Mutating a minibinder against an Alicyclobacillaceae nucleotidyl transferase domain protein

The target was a polymerase nucleotidyl transferase domain-containing protein from Alicyclobacillaceae.

Target sequence: MSTDEQQVIEKVVCQLVETLPIERIILFGSRARGDAGIDSDYDFLVIMDSDIKPSRRGLMARQKGLVPGVPMDFMVRTPEEWDRGFPLKKEITSEGKIVFERGDQSLARKDA

Starting binder: PRTVRQVEDLAELVVPDMQMLDKLIRRLEARIGQLSPKGKARLAKYKKDFAEKRARYKRLMVELPAARVRAAATGEQ

The two are predicted to dock like this:
């Protein structure tokens, strides 16, 4: 993953986590596979509890996580919906990259 | 048989699946001449999944009138 890509991802994660009760964020699609062109979208799956109608969650997540000038899309599932499954789950499980996980101690060894 | 709320909740879950699959299909079709065999297989799978979700959405929409009739008969919403 390039330095520019990492900076975009970190900014998206920061903006989302500041405002939403997120369990996990997964990058998927061509950026996660490593076959993206320079203009390829960033595709994010956000896993979090939500009372918002599923059809409206993507727009809500986009409004909170968008980096201006960078094409990106968001999909939001609750933990229960993730466990139950949906069409893209297998692809995301096999090819996705976890870019945020609540309680992930691999990056924050001194947290308490 | 499903209630009105149950049918509506299931339909709400189907919509974002269709929306994301539609976006992914459109991106791959825009580059169809550049797709590897894996990319072509991915496009075909997205199209199959989209068609299945569209069919499920249609079935839920067929169920909805009957569920509304049952709710009116029992006072449920």
């Amino acid at each position: 993953m390039s330095t520019d890509e990492q900076q975009v991802i970190e900014k998206v994660v920061c903006q989302l986590v500041e405002t939403l009760p997120i369990e996990r964020i997964i990058l998927f699609g061509s950026r996660a596979r490593g076959d993206a062109g320079i203009d390829s979208d960033y595709d994010f799956l956000v896993i979090m509890d939500s009372d918002i109608k599923p059809s409206r969650r993507g727009l809500m997540a986009r409004q909170k996580g968008l980096v201006p000038g960078v094409p990106m899309d968001f999909m939001v599932r609750t933990p229960e919906e993730w466990d139950r499954g949906f069409p893209l789950k297998k692809e995301i499980t096999s090819e996705g990259k976890i870019v945020f996980e609540r309680g992930d101690q691999s990056l924050a060894r001194k947290d308490a | 048989p499903r209630t009105v709320r149950q049918v509506e909740d299931l339909a709400e879950l189907v919509v974002p699946d269709m929306q994301m699959l539609d976006k992914l299909i459109r991106r791959l079709e825009a580059r169809i001449g550049q797709l590897s065999p894996k990319g072509k297989a991915r496009l075909a799978k997205y199209k199959k999944d989209f068609a299945e979700k569209r069919a499920r959405y249609k079935r839920l929409m067929v169920e909805l009138p009957a569920a509304r009739v049952r709710a009116a008969a029992t006072g449920e919403q």

All structures and outcomes here were computed, and none was tested experimentally.

The first mutant put L21M, K23F and R42E into the starting binder, the initial template. L21 had rested on target P87 and L88, K23 had paired with target D73, and R42 with target E91 and E95. Predicted binding was greatly reduced, and the binder could not be placed reliably. Removing positive charges from acidic partners, and putting a glutamate beside E91 and E95, was the likely cause.

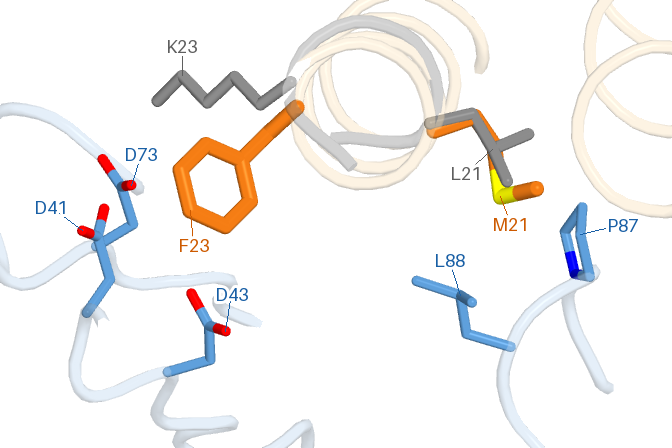
K23F and L21M overlaid on the template's pose, with old side chains gray, new ones orange, and target D41, D43, D73, P87 and L88 blue. In every panel, a dashed line is a polar contact in that particular model; the discussion ignores those that don't recur across predictions.

Next came E12A, L21M and K23M. Binder E12, on helix 1, had lain against target K53 and P54 and hydrogen-bonded to S55, while L21 met target P87 and L88, and K23 target D73. This ranked far lower, with no dependable binding mode. Alanine cannot make those side-chain hydrogen bonds and methionine cannot form a salt bridge, so either loss may have mattered.

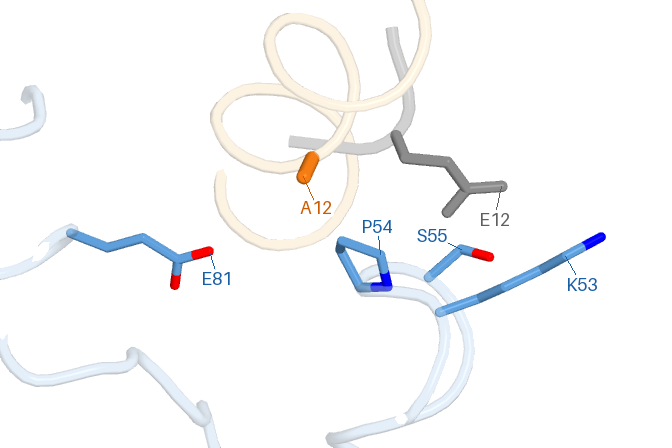
E12A beside target K53, P54 and S55.

L13F, R42E and D49N changed the leucine touching target P54 and E81, the arginine paired with target E91 and E95, and the aspartate against target P87. The predicted loss was large. No trustworthy complex emerged, though charge reversal at binder position 42 was again a suspect.

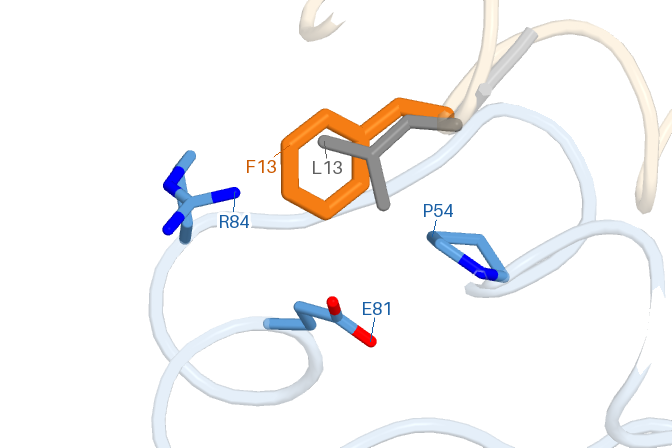
L13F near target P54, E81 and R84.

Another mutant combined D17L, Y46H and K53P. Binder D17 had formed a salt bridge with target R77, Y46 had hydrogen-bonded to target E91, and the binder's K53 had touched target P87. It ranked much lower and its placement was uncertain. Leucine removed a charge pair, and proline may also have distorted helix 2.

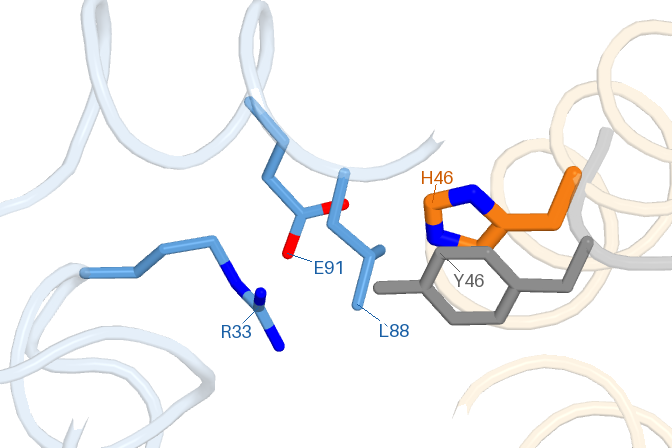
Y46H overlaid on the template's pose, near target R33, L88 and E91.

E12N, L13Q, K23Q and R42N put neutral amides where the binder had met target S55, P54, D73 and E91, respectively. Predicted binding fell sharply, leaving no reliable contacts to inspect. Amides can hydrogen-bond, but probably could not replace the positive charges facing the target's acids.

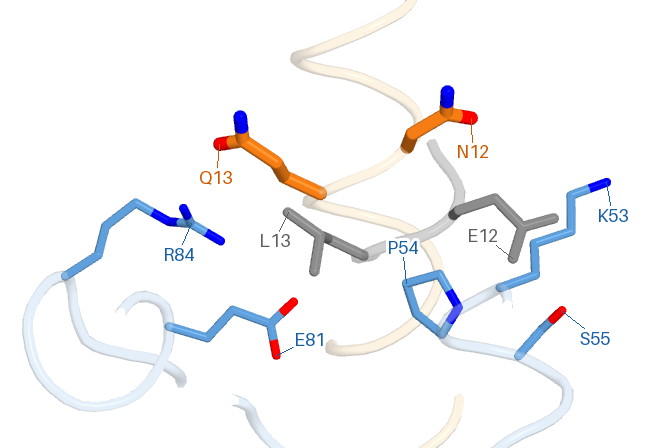
L13Q and E12N beside target K53, P54, S55 and E81.

E12D, D17T, L24I and R42W altered residues that had contacted target S55, R77, L88 and E91, in that order. The result was a large predicted loss, with the binder's position unresolved. Giving up the salt bridges of binder D17 and R42 seemed a likelier cause than the conservative swaps.

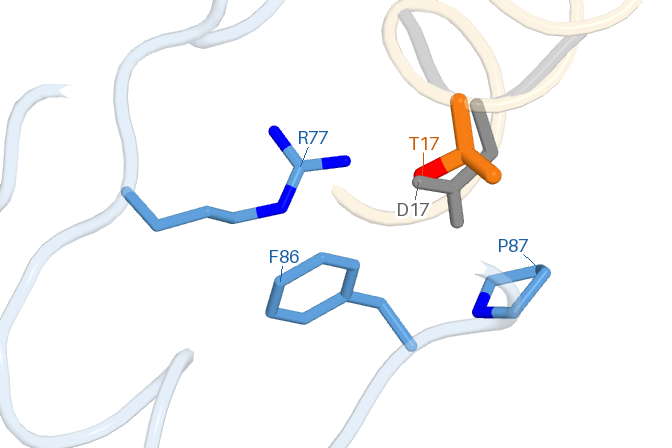
D17T overlaid on the template's pose, near target R77, F86 and P87.

The next set was E12D, D17E, L21M and K53E. Binder E12 had bonded to target S55 and D17 to target R77, while binder L21 and K53 both touched target P87. Predicted binding was essentially unchanged, and the template was kept. D12 retained the hydrogen bonds, and M21 and E53 the packing. E17 held its salt bridge and also reached target F86 and the L88 backbone, though binder Y46 lost L88. Preserving the chemistry of the contacts apparently sufficed, which made L21M and E12D less likely culprits in the earlier losses.

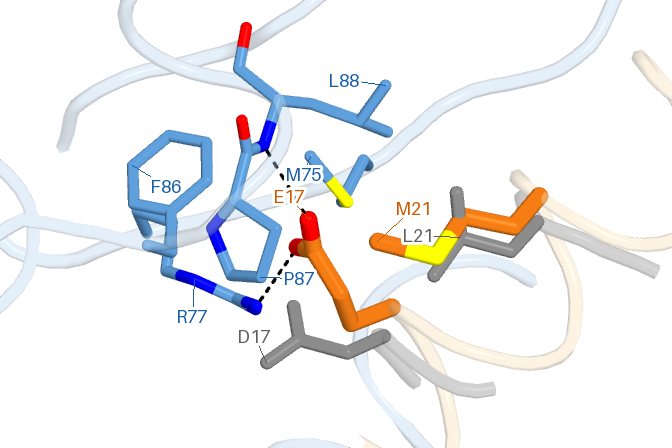
D17E and L21M beside target R77, F86, P87 and L88.

E12Q, Q19E, L24F and K45L followed. E12 had hydrogen-bonded to target S55 and L24 had leaned on target L88, while Q19 and K45 only grazed target S55 and P87. The modelled interface deteriorated badly. Q12 kept only target P54, F24 shifted to target F28 and D43, and binder L21 lost target L88. E19 and L45 contributed little. The missing S55 hydrogen bonds offered a plausible explanation.

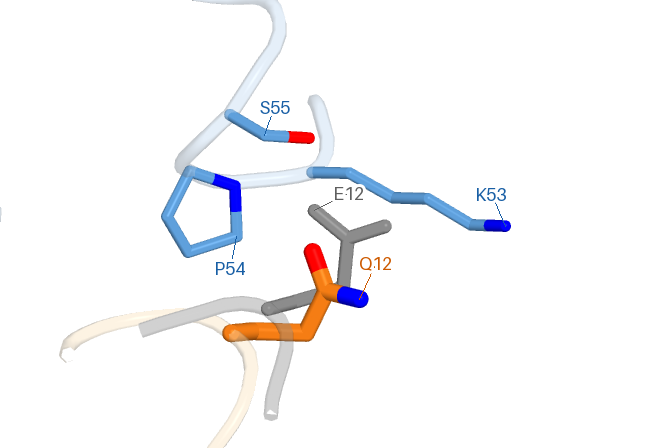
E12Q near target K53, P54 and S55.

E12Y, R27N and Y46N replaced the hydrogen-bond partners of target S55 and E91, along with R27, which had bridged to target D41, D43 and D73. This mutant ranked far below the template and had no credible docking. Among other costs, a short, neutral asparagine was probably a poor match for that aspartate cluster.

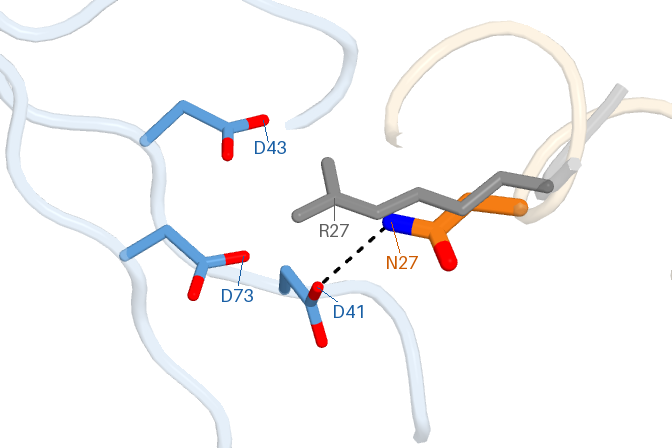
R27N facing target D41, D43 and D73.

In Q19F, L21F and R27T, the old residues had respectively brushed target S55, covered P87 and L88, and paired with the aspartate cluster. Predicted binding was strongly reduced. F21 kept the leucine's partners, but F19 and T27 made no lasting contact, and binder Y46 and D49 lost target L88 and P87. Less positive charge at the cluster may have hurt, as may extra bulk at position 21.

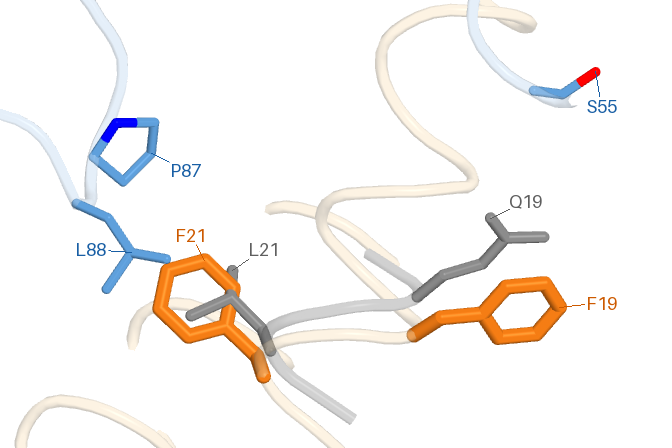
L21F and Q19F with target S55, P87 and L88.

P16V, D17E, Y46E and D49E changed residues that had touched target P54, R77, E91 and P87, respectively. A large predicted loss followed, without a reliable complex. Since D17E had been tolerated before, repulsion between the new E46 and target E91 was a more natural suspect.

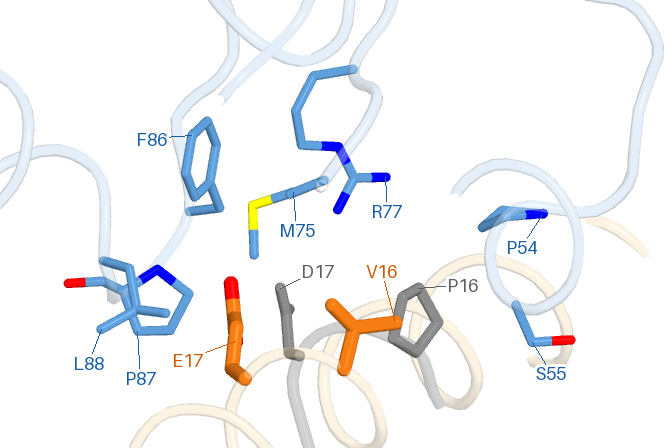
D17E and P16V near target P54, R77 and P87.

Then came L13N, P16D, K53T and Y57H. L13 had sat against target P54 and E81, P16 against P54, and binder K53 against target P87, while Y57 had no consistent partner. Predicted binding improved, and this mutant became the template. N13 hydrogen-bonded to target R77 and E81, and D16 formed a salt bridge with R77. T53 still touched P87, and H57 stayed out of contact. Binder D9 and L10 gained packing on target P54 and R84, although some packing elsewhere was lost. The polar network around R77 probably helped, and removing a proline may have steadied helix 1, but no mutation was tested alone.

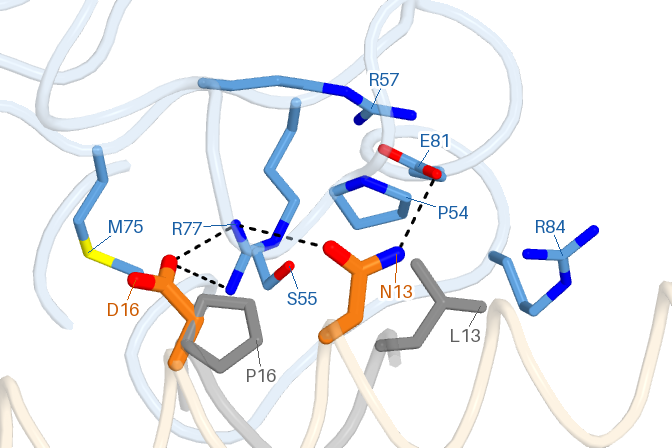
L13N and P16D beside target P54, R77 and E81.

On that template, Q19R, L24F and R27H changed a glutamine with no regular partner, the leucine on target L88, and the arginine at the aspartate cluster. The mutant ranked higher and was carried forward. R19 paired with target D73 and hydrogen-bonded to the F74 backbone, and F24 packed against target F28, D43 and L88. H27 made no stable contact, but binder K23 now bridged to target D41 and D43 as well as D73. R19 and K23 apparently took over from R27, which could explain why its removal was affordable here. L24F had also appeared in a much poorer mutant, so its own contribution remained uncertain.

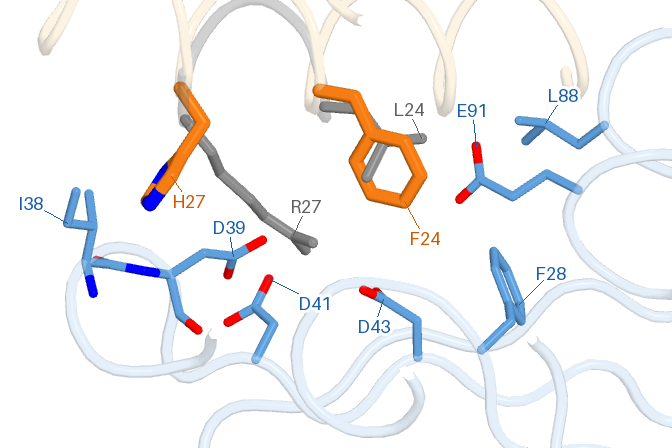
L24F and R27H near target F28, D41, D43 and L88.

E12D, M20F and R31A came next. In this template, E12 had a salt bridge to target K53 besides its S55 bonds, M20 lay on target F28, D43 and M75, and R31 was free of the target. There was no clear predicted gain or loss, so the template stayed. D12 kept S55 but lost K53, while F20 added target D73 and F74. The extra packing may have offset the shorter acid's reach.

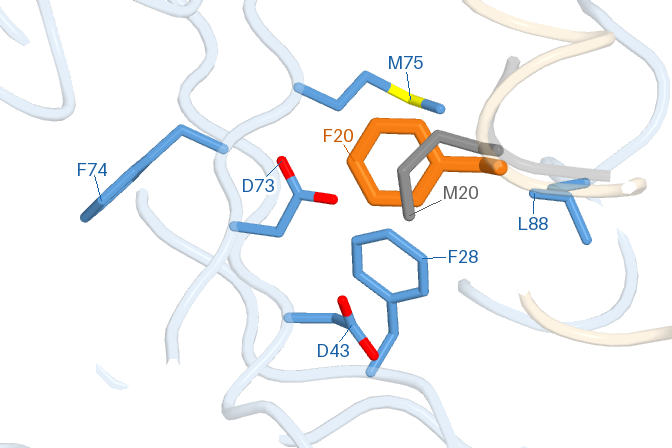
M20F among target F28, D43, D73, F74 and M75.

L21F, K23Q and F24V altered the leucine on target P87 and L88, the lysine spanning the aspartate cluster, and the ring against target F28, D43 and L88. Predicted binding dropped steeply, and no dependable placement remained. With R27 already gone, neutralizing K23 probably left the cluster poorly matched, and valine offered less packing surface.

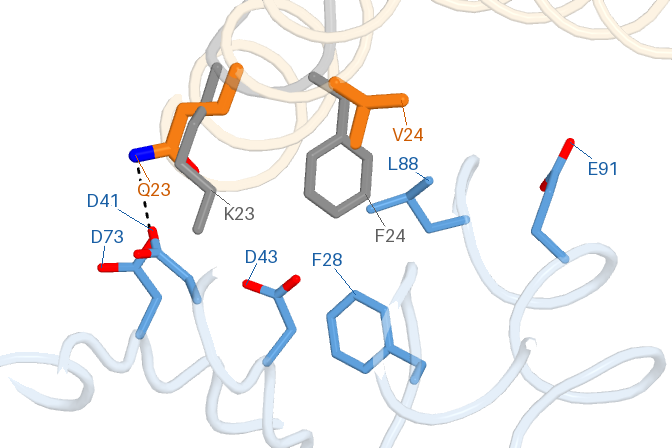
K23Q and F24V near target F28, D41, D43, D73 and L88.

With E8Y, E12D and H27N, the main contacts at stake were those of E12 with target K53, P54 and S55. E8 had only skimmed target K53, and H27 had no regular partner. This ranked lower. Y8 and N27 made no persistent contact, and D12 lost K53 and the S55 backbone bond, keeping another hydrogen bond to S55. That backbone bond had survived in both E12D mutants that ranked level with their templates, so its loss may have made the difference.

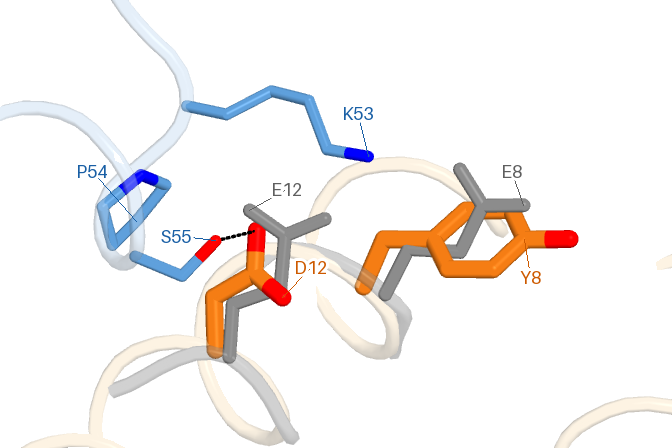
E12D and E8Y beside target K53, P54 and S55.

E12R, D17Y, R31V and R42E replaced the acids paired with target K53 and R77, the noncontacting R31, and the arginine paired with target E91 and E95. The predicted loss was severe, with no reliable binding mode. Both charge reversals probably set like charges against each other, and tyrosine could not preserve the R77 salt bridge.

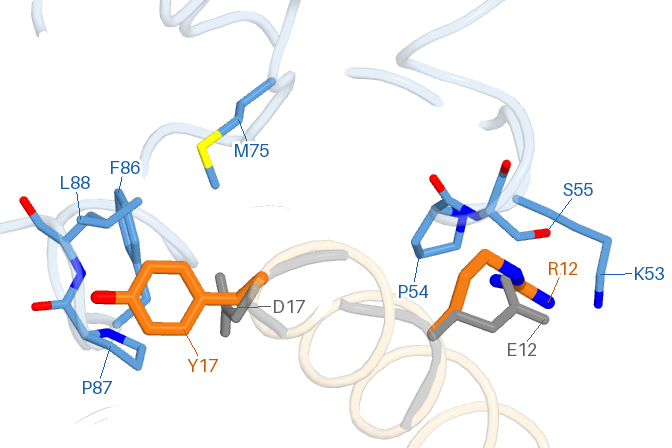
D17Y and E12R overlaid on the template's pose, near target K53, S55, F86 and P87.

E12Y, R19K and R42Y changed the partners of target K53 and S55, of D73 and F74, and of E91 and E95. The modelled interface deteriorated greatly. Y12 packed against target P54 and S55 without polar bonds, K19 made no sustained contact, and Y42 touched target R33 and hydrogen-bonded to E95. Lost salt bridges were the likely cost, and lysine may have lacked the reach of arginine at position 19.

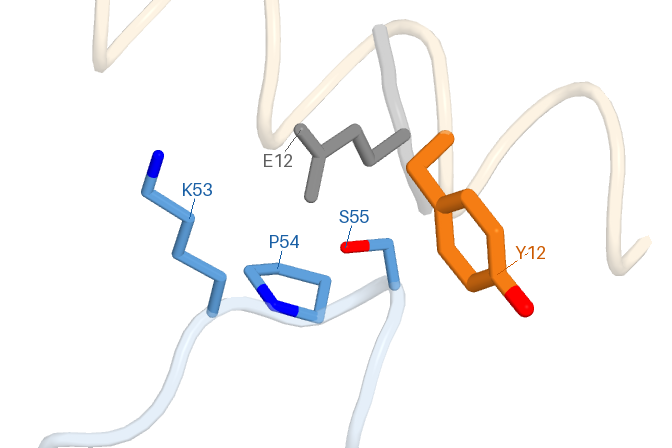
E12Y near target K53, P54 and S55.

The best design overall carried L13N, P16D, Q19R, L24F, R27H, K53T and Y57H. It ranked far higher than the starting binder, and its interface was predicted with confidence.

Final binder: PRTVRQVEDLAENVVDDMRMLDKFIRHLEARIGQLSPKGKARLAKYKKDFAETRARHKRLMVELPAARVRAAATGEQ

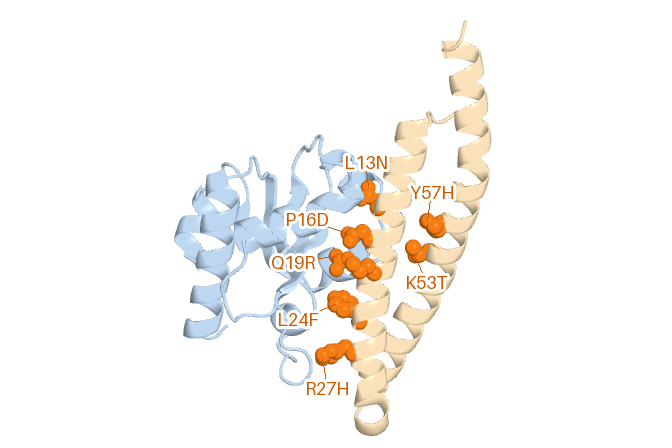
The final complex, with the target pale blue, the binder pale orange, and side chains that differ from the start as orange spheres.

Overall, the predictions favored a helix 1 that matched the target's charges patch by patch. That meant glutamate at binder position 12 for target K53 and S55, with aspartate only sometimes tolerated, and asparagine at 13 with acids at 16 and 17 around target R77. Target D41, D43 and D73 called for long, positive side chains, supplied best by binder R19 and K23. Hydrophobic residues at binder positions 20, 21 and 24 covered target F28, M75, P87 and L88. On helix 2, the favored design kept R42 for target E91 and E95, and Y46 for E91.

Because mutations always came in groups, the cautions are inferences. The predictions disfavored mutants that removed the acid at binder position 12 or 17, neutralized K23, replaced R42 or Y46, or dropped R27 without other positive residues covering the aspartate cluster.